The target is the ribonuclease VapC from a Thermoleophilaceae bacterium: MKLAYLDASAVVKLFKSEPESGALEAALGGSVLWTSSEIVAVEAWCAARRVDRPDRLMRVEEVLSKIELLAFGPEIRDRAAEPFARPLRALDAIHAATALTLRDDLDAFFAYDLNLSSAVAAEGLSVASPGAG

The starting design is an 80-residue minibinder: MTNEERVEEALRQLAELGTDPGEVEDLRDFYAENAHDDADAEAILQVLELKVRILERGVSFAGGSVAPLQAFLERERAAR

In silico complex, binder last:
């Protein structure tokens, strides 16, 4: 079993067809468990509401149902408030801190944002951005 | 019992237990003792072992749904 952490940019590509979506789906197929922060649900629904609605809320709910969501609790809150190698937006800091609770088990952190990717890599996590470039 | 029946039973047990750490540990121990030569039971055990490690760090899960485990098993079966 491989363990994947998905940030908001990766989750959006699973319910919205973008150039990278096919490569991402291939990388997340097979014996891969999907994880993220519970805050990703808010990000996903907000992103879905900004797009023309052939992408229905049912698709967002379907994608989210496939992901083990970790609760945003005191341990993650406290780590997210501490410095990273690069300045992060609050929600990105929560993703990084959440993924750090999984560091001993995590095979890849899936993200497409360069600042978040750099900060996570500096913490020693492996970053994947299938189809980027 | 068929592999499909074992997976259905595990999903029912997890849905009834929610995310209580002690109940997750008990289910992990059951599958660790009984998950021999059954790919679905072994996959369930791997997920339960991970969940126990996460809970031991003081991190909890945001829901009691078994849907992520179901989706994992579907992908795992497709890869066989």
């Amino acid at each position: 079993m491989k363990l994947a952490y998905l940030d908001a940019s990766a989750v959006v590509k699973l319910f919205k067809s973008e150039p990278e979506s096919g490569a991402l789906e291939a990388a997340l197929g097979g014996s891969v468990l999907w994880t993220s922060s519970e805050i990703v649900a808010v990000e996903a629904w907000c992103a879905a509401r900004r797009v023309d609605r052939p992408d229905r809320l049912m698709r967002v709910e379907e994608v989210l149902s496939k992901i083990e969501l970790l609760a945003f609790g005191p341990e993650i809150r406290d780590r997210a408030a501490e410095p990273f190698a690069r300045p992060l937006r609050a929600l990105d800091a929560i993703h990084a801190a959440t993924a750090l609770t999984l560091r001993d088990d995590l095979d890849a952190f899936f993200a497409y944002d360069l600042n978040l990717s750099s900060a996570v890599a500096a913490e020693g996590l492996s970053v994947a951005s299938p189809g980027a470039g | 019992m068929t592999n499909e029946e074992r997976v259905e039973e595990a999903l029912r047990q997890l849905a009834e237990l929610g995310t209580d750490p002690g109940e997750v540990e008990d289910l992990r121990d059951f599958y660790a003792e009984n998950a021999h030569d059954d790919a679905d039971a072994e996959a369930i055990l791997q997920v339960l072992e991970l969940k126990v490690r996460i809970l031991e760090r003081g991190v909890s899960f945001a829901g009691g749904s078994v849907a992520p485990l179901q989706a994992f098993l579907e992908r795992e079966r497709a890869a066989r």

The site centers on the target's strands at V32 to W34 and E68 to L70, bordered by M1, L3 and the stretch from T101 to D105. The binder's third helix lies against target M1, L3, L33 and L102, with salt bridges from binder K51 to target E68 and binder R53 to target D105. A loop then pairs its backbone with target L69 and A71, and the fourth helix covers target G30 to W34 and S65 to E68.

All structures and binding effects here are computed rather than measured, and they may be mistaken. Edits always name binder residues, and each mutant is made from and compared with the running best, initially the starting design.

What happens when Q46D and L50V shorten two side chains of the third helix? Q46 touches target M1 and hydrogen bonds to its backbone, while L50 rests against target M1, L3 and D105. The pair is predicted to be harmless, and the running best stands. D46 still touches M1 without the hydrogen bond, and V50 reaches M1 and L3 but not D105. The lost contacts seem to contribute little.

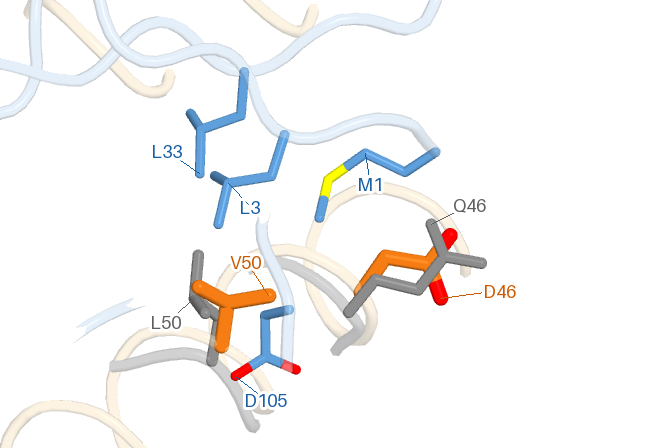
Q46D and L50V near target M1, L3, L33 and D105, with old side chains gray, new ones orange and target residues blue. The close-ups each come from a single predicted structure, whose polar contacts are dashed; some don't hold up in repeat predictions, and the text doesn't count them.

How does the fourth helix respond to A67V with A79K? A67 lies against target S65, and A79 against target G30. Predicted binding is weaker, so neither edit is kept. V67 and K79 meet the same partners, which leaves the decline unexplained by contacts. Both residues are bulkier than alanine, and valine is less suited to a helix, but either edit could be responsible.

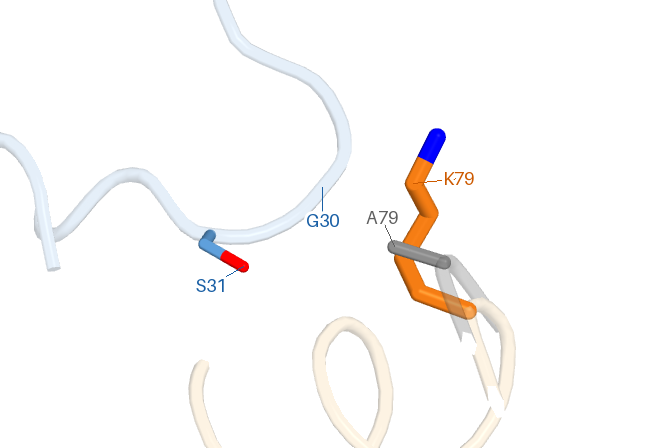
A79K beside target G30 and S31.

What about G58V together with E76K? G58, in the loop after the third helix, only grazes target E75, and E76, in the fourth helix, touches target S31. This mutant is far less likely to bind, by the model, and is set aside. It has no reliable placement on the target, so new contacts cannot be read. Glycine can adopt backbone angles that valine cannot, so the loop may be strained, although the charge reversal at 76 could also matter.

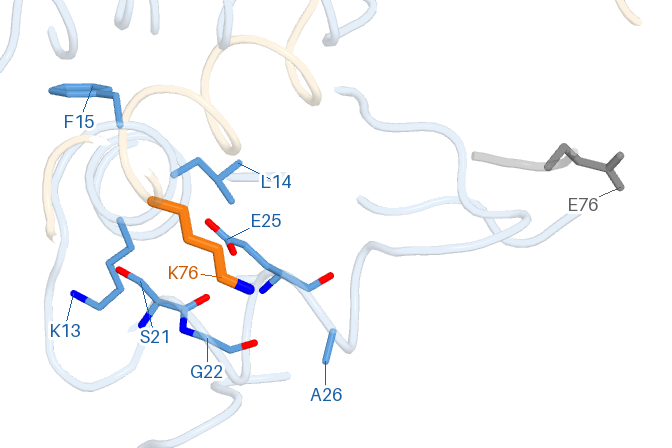
E76K, with the mutant laid onto the earlier design's pose and target K13, L14, F15, S21, G22, E25 and A26 drawn.

How does L50V fare alongside A67I? L50 contacts target M1, L3 and D105, and A67 contacts target S65. The calculation disfavors the combination, leaving the running best unchanged. V50 again gives up D105, while I67 stays against S65. Binder R53 and A62 gain contact with target D105 and A71 respectively, but binder Q46 loses its hydrogen bond and binder P68 leaves target S65. Since L50V was tolerated in another pairing, suspicion falls on a branched side chain at 67, though that edit has not been isolated.

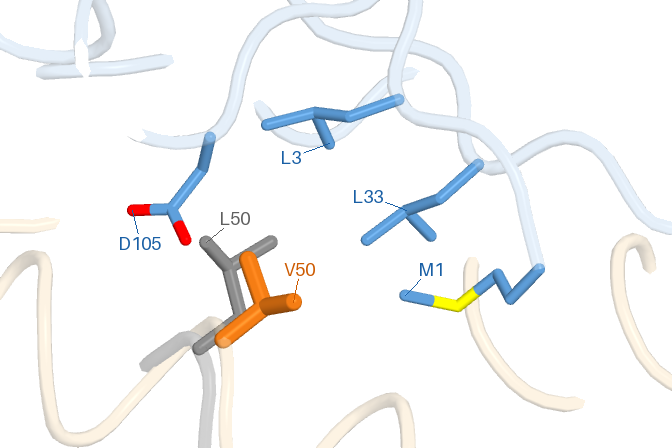
L50V among target M1, L3, L33 and D105.

What does P68I do by itself? Near the start of the fourth helix, P68 nestles against target S65, K66, I67 and E68. The edit is predicted to be harmful and is dropped. I68 keeps the other partners but loses S65, as does binder A67, while binder F61 picks up target E68. Proline's compact, rigid ring probably helps start the helix and seat it close to the target.

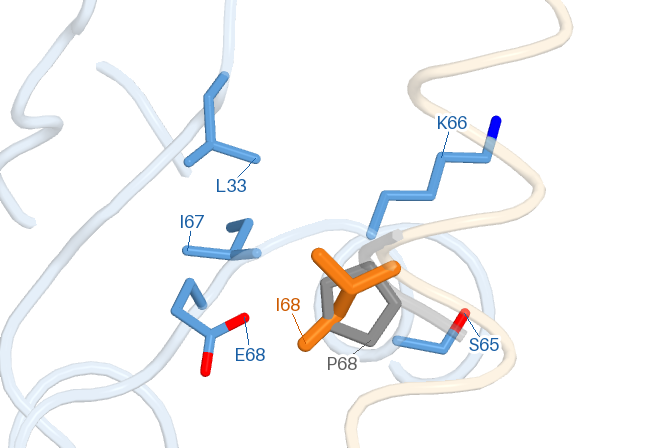
P68I with target L33, S65, K66, I67 and E68.

What follows from Q46G plus S60D? Q46 touches and hydrogen bonds to target M1, and S60, in the loop, makes a backbone hydrogen bond with target A71. Predicted binding is about the same, and the starting design remains the running best. G46 hardly reaches M1, but D60 preserves the bond to A71. A bond between backbones needs no particular side chain, which likely explains the tolerance at 60.

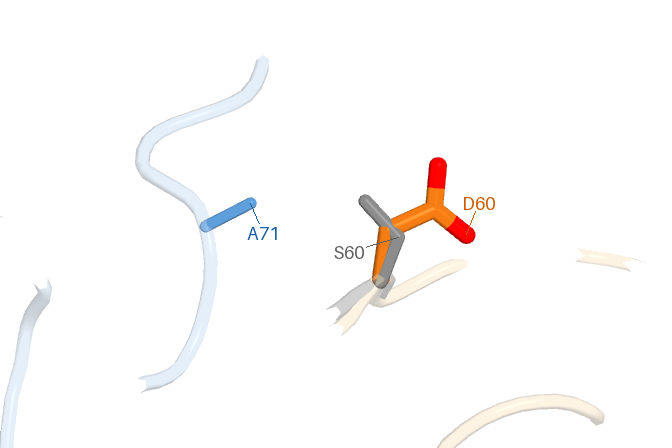
S60D next to target A71.

What is the effect of E76A? E76 sits in the fourth helix against target S31. Predicted binding is stronger, and this mutant becomes the running best. A76 still touches S31, and the gain comes even though binder Q46 loses its hydrogen bond to target M1. With no new contact to credit, a plausible reason is that alanine favors a helix and fits here without holding a long, charged side chain against the target.

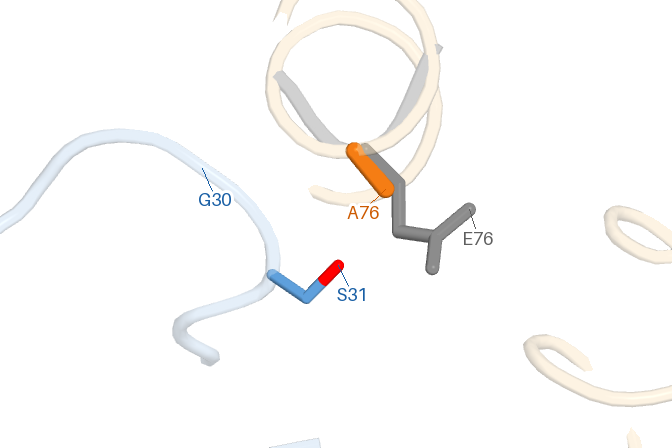
E76A beside target G30 and S31.

Where does D20E lead? D20 lies in a binder loop with no lasting contact with the target. The calculation is indifferent to the edit, which is not carried forward. E20 also stays clear of the target, and a slightly longer side chain with the same charge presumably changes little there.

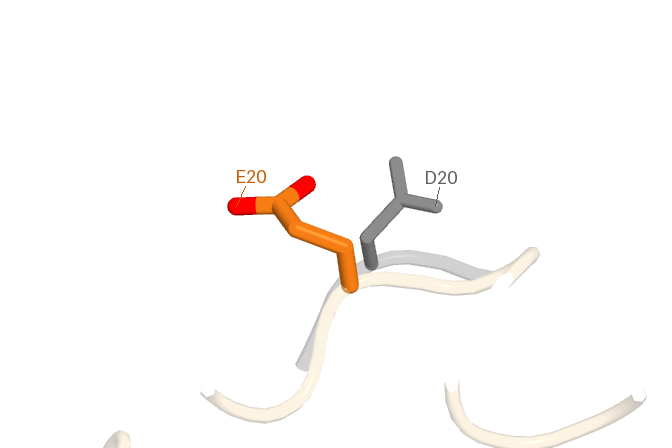
D20E, with no target residue near enough to draw.

What comes of F72N, which trades an aromatic ring for an amide? F72, in the fourth helix, spreads across target M1, S31, V32 and L33. The mutant is less likely to bind, by the model, so phenylalanine stays. N72 touches V32 and L33 and hydrogen bonds to the V32 backbone, but no longer reaches M1 or S31. Binder V47 also loses target L33, while binder Q46 regains its hydrogen bond and binder F61 meets target E68. The added polar bonds apparently cannot replace a broad ring covering a largely nonpolar patch.

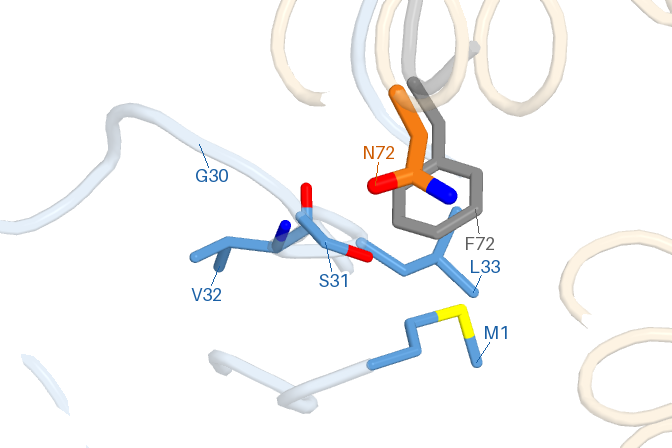
F72N with target M1, G30, S31, V32 and L33.

What does S60D do without a partner edit? S60 pairs through its backbone with target A71. On its own the edit is predicted to be harmless, and the running best does not change. D60 makes the same bond, supporting the idea that the backbone does the work here.

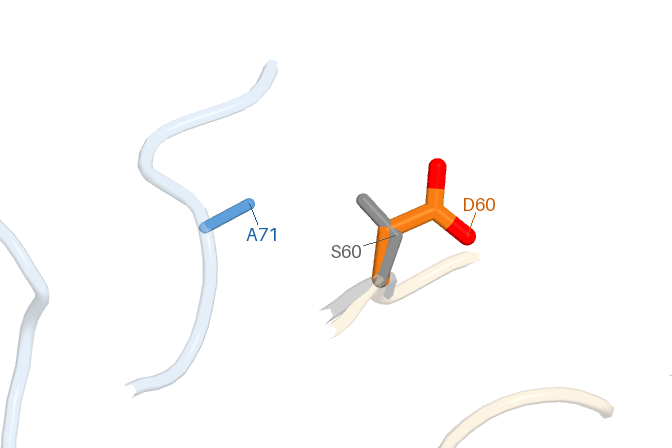
S60D and target A71.

How do A10L and Y31F affect the design? A10 is in the first helix and Y31 in the second, and neither keeps up any contact with the target. The calculation strongly favors this mutant, and both edits join E76A in the running best. L10 and F31 remain off the interface, where the only gain is a contact between binder L50 and target M1. That hardly explains so large an effect. Both edits add hydrophobic character and may firm up the binder's own fold, steadying its binding face, but their shares cannot be separated.

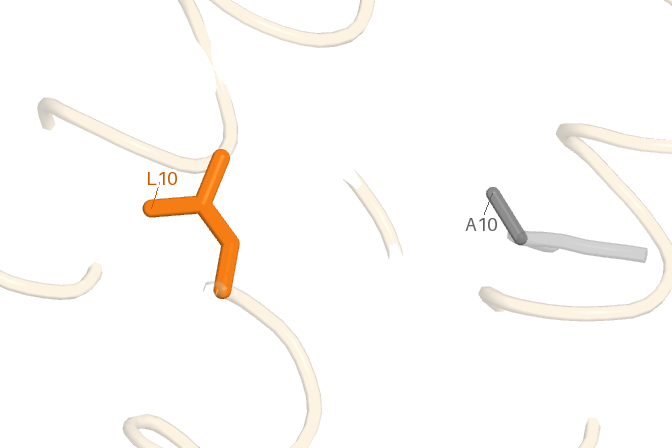
A10L, with the old binder laid onto the new pose and no target residue close enough to show.

What happens when E25Q removes a negative charge? Binder E25 is in the second helix and does not regularly meet the target. Predicted binding is essentially unchanged, so the edit is left behind. Q25 does not engage the target either, and its similar size and polarity probably suit the helix equally well.

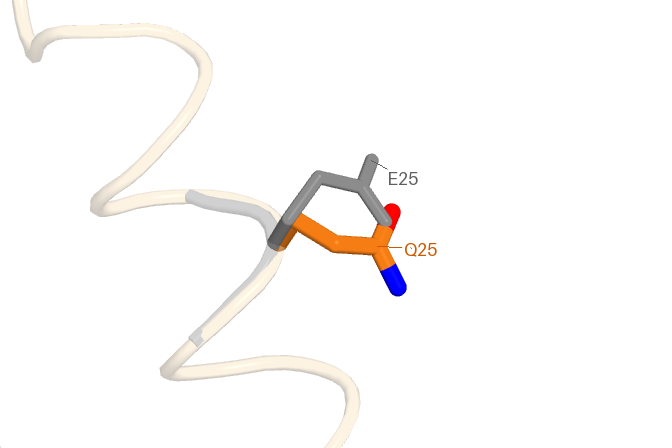
E25Q, with no target residue in drawing range.

How does S60D behave now that A10L and Y31F are present? S60 still forms its backbone hydrogen bond with target A71. The mutant is about as likely to bind as the running best, by the model, and is not adopted. D60 retains the bond, so the position appears just as tolerant in this background.

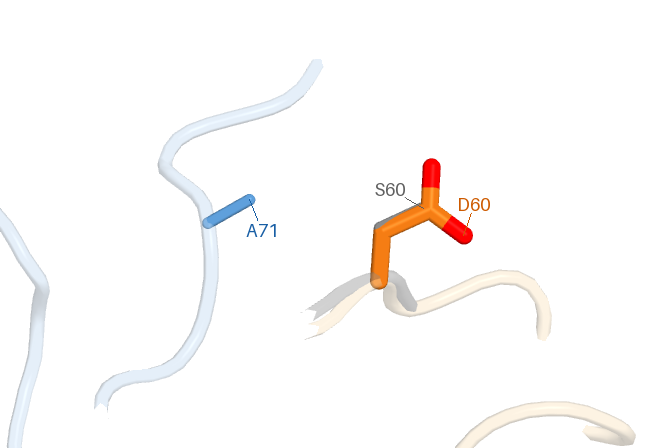
S60D alongside target A71.

What does R75Q bring to the fourth helix? R75 lies against target G30 and W34 and hydrogen bonds to the backbone of target V32. The calculation neither favors nor disfavors it, and arginine is retained. Q75 keeps those contacts and adds hydrogen bonds to the backbone of target L28 and G30, while binder A79 gains contact with G30. Positive charge seems unnecessary here, and the extra bonds may merely replace ones otherwise made with water.

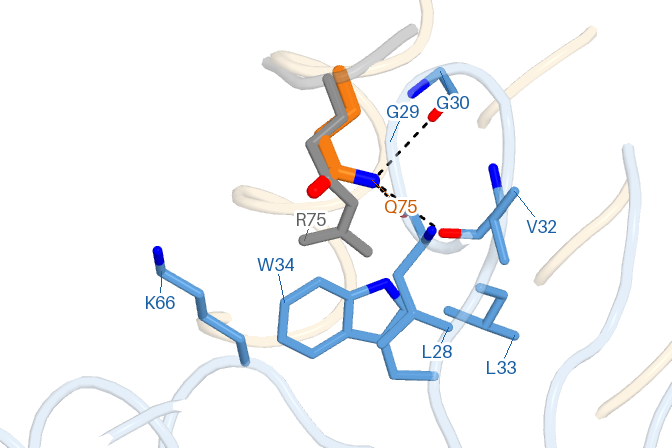
R75Q with target L28, G29, G30, V32, L33, W34 and K66.

What results from Q46R with L69V? Q46 touches target M1, and binder L69, in the fourth helix, just brushes target E68. Together the edits are predicted to be harmless, and the running best holds. R46 still touches M1, and V69 remains at the fringe of E68. Aspartate, glycine and arginine have each been tolerated at 46 in paired edits, suggesting that the position asks little of its side chain.

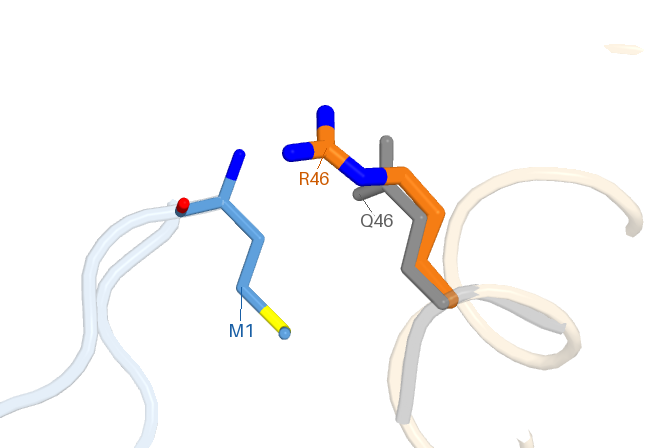
Q46R next to target M1.

And what of R57N with L69R? In the running best, R57 of the third helix hydrogen bonds to the backbone of target T101 and forms a salt bridge with target D105, while binder L69 scarcely meets target E68. Predicted binding is much weaker, and the mutant is discarded. N57 keeps the bond to T101 but loses the salt bridge. R69 lies against target E68, forms a salt bridge with it and hydrogen bonds to the backbone of target I67. The whole binder shifts, separating its V47, L50 and A67 from target L33, M1 and S65 respectively. The lost bridge may have been an anchor, or the new arginine may pull the binder out of place, and this pair cannot tell the two apart.

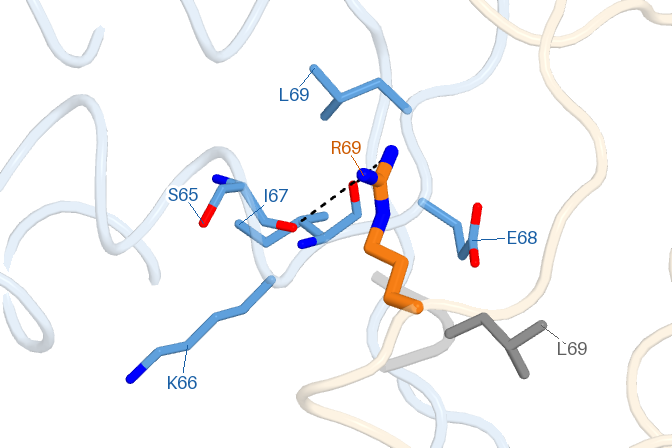
L69R with target S65, K66, I67, E68 and L69.

The best design overall carries A10L, Y31F and E76A, with a confidently modelled interface and much stronger predicted binding than the start: MTNEERVEELLRQLAELGTDPGEVEDLRDFFAENAHDDADAEAILQVLELKVRILERGVSFAGGSVAPLQAFLERARAAR

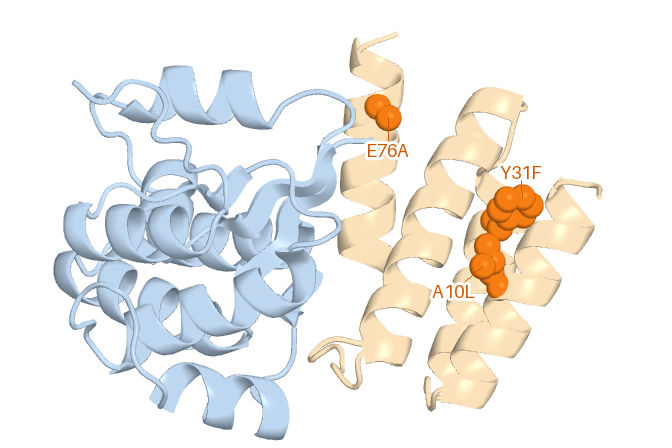
The final complex, with the target pale blue, the binder pale orange and side chains that differ from the start as orange spheres.

For this target, the predictions favor a nonpolar center, with a broad ring at binder 72 over target M1 and S31 to L33, and proline at binder 68 against target K66 to E68. Binder V47, L50, I54, V59 and F61 supply further hydrophobic contact with target M1, L3, L33, L70 and L102. The loop backbone at binder 60 and 62 pairs with target A71 and L69, and binder K51, R53 and R57 offer positive charge to target E68 and D105, though none of these charges was tested alone. Binder 75 accepts either arginine or glutamine as a donor to the target backbone, and binder 46 and 60 are permissive.

The calculation also favors alanine over glutamate at binder 76 and, away from the interface, leucine at 10 together with phenylalanine at 31. It advises against a small polar residue at 72 or isoleucine at 68. Less certainly, because the edits came in pairs, it discourages branched residues at 67, lysine at 76 or 79, replacing G58, and giving up R57 while adding arginine at 69. Extra hydrogen bonds and salt bridges bring no predicted gain in the mutants where they come at the expense of nonpolar fit.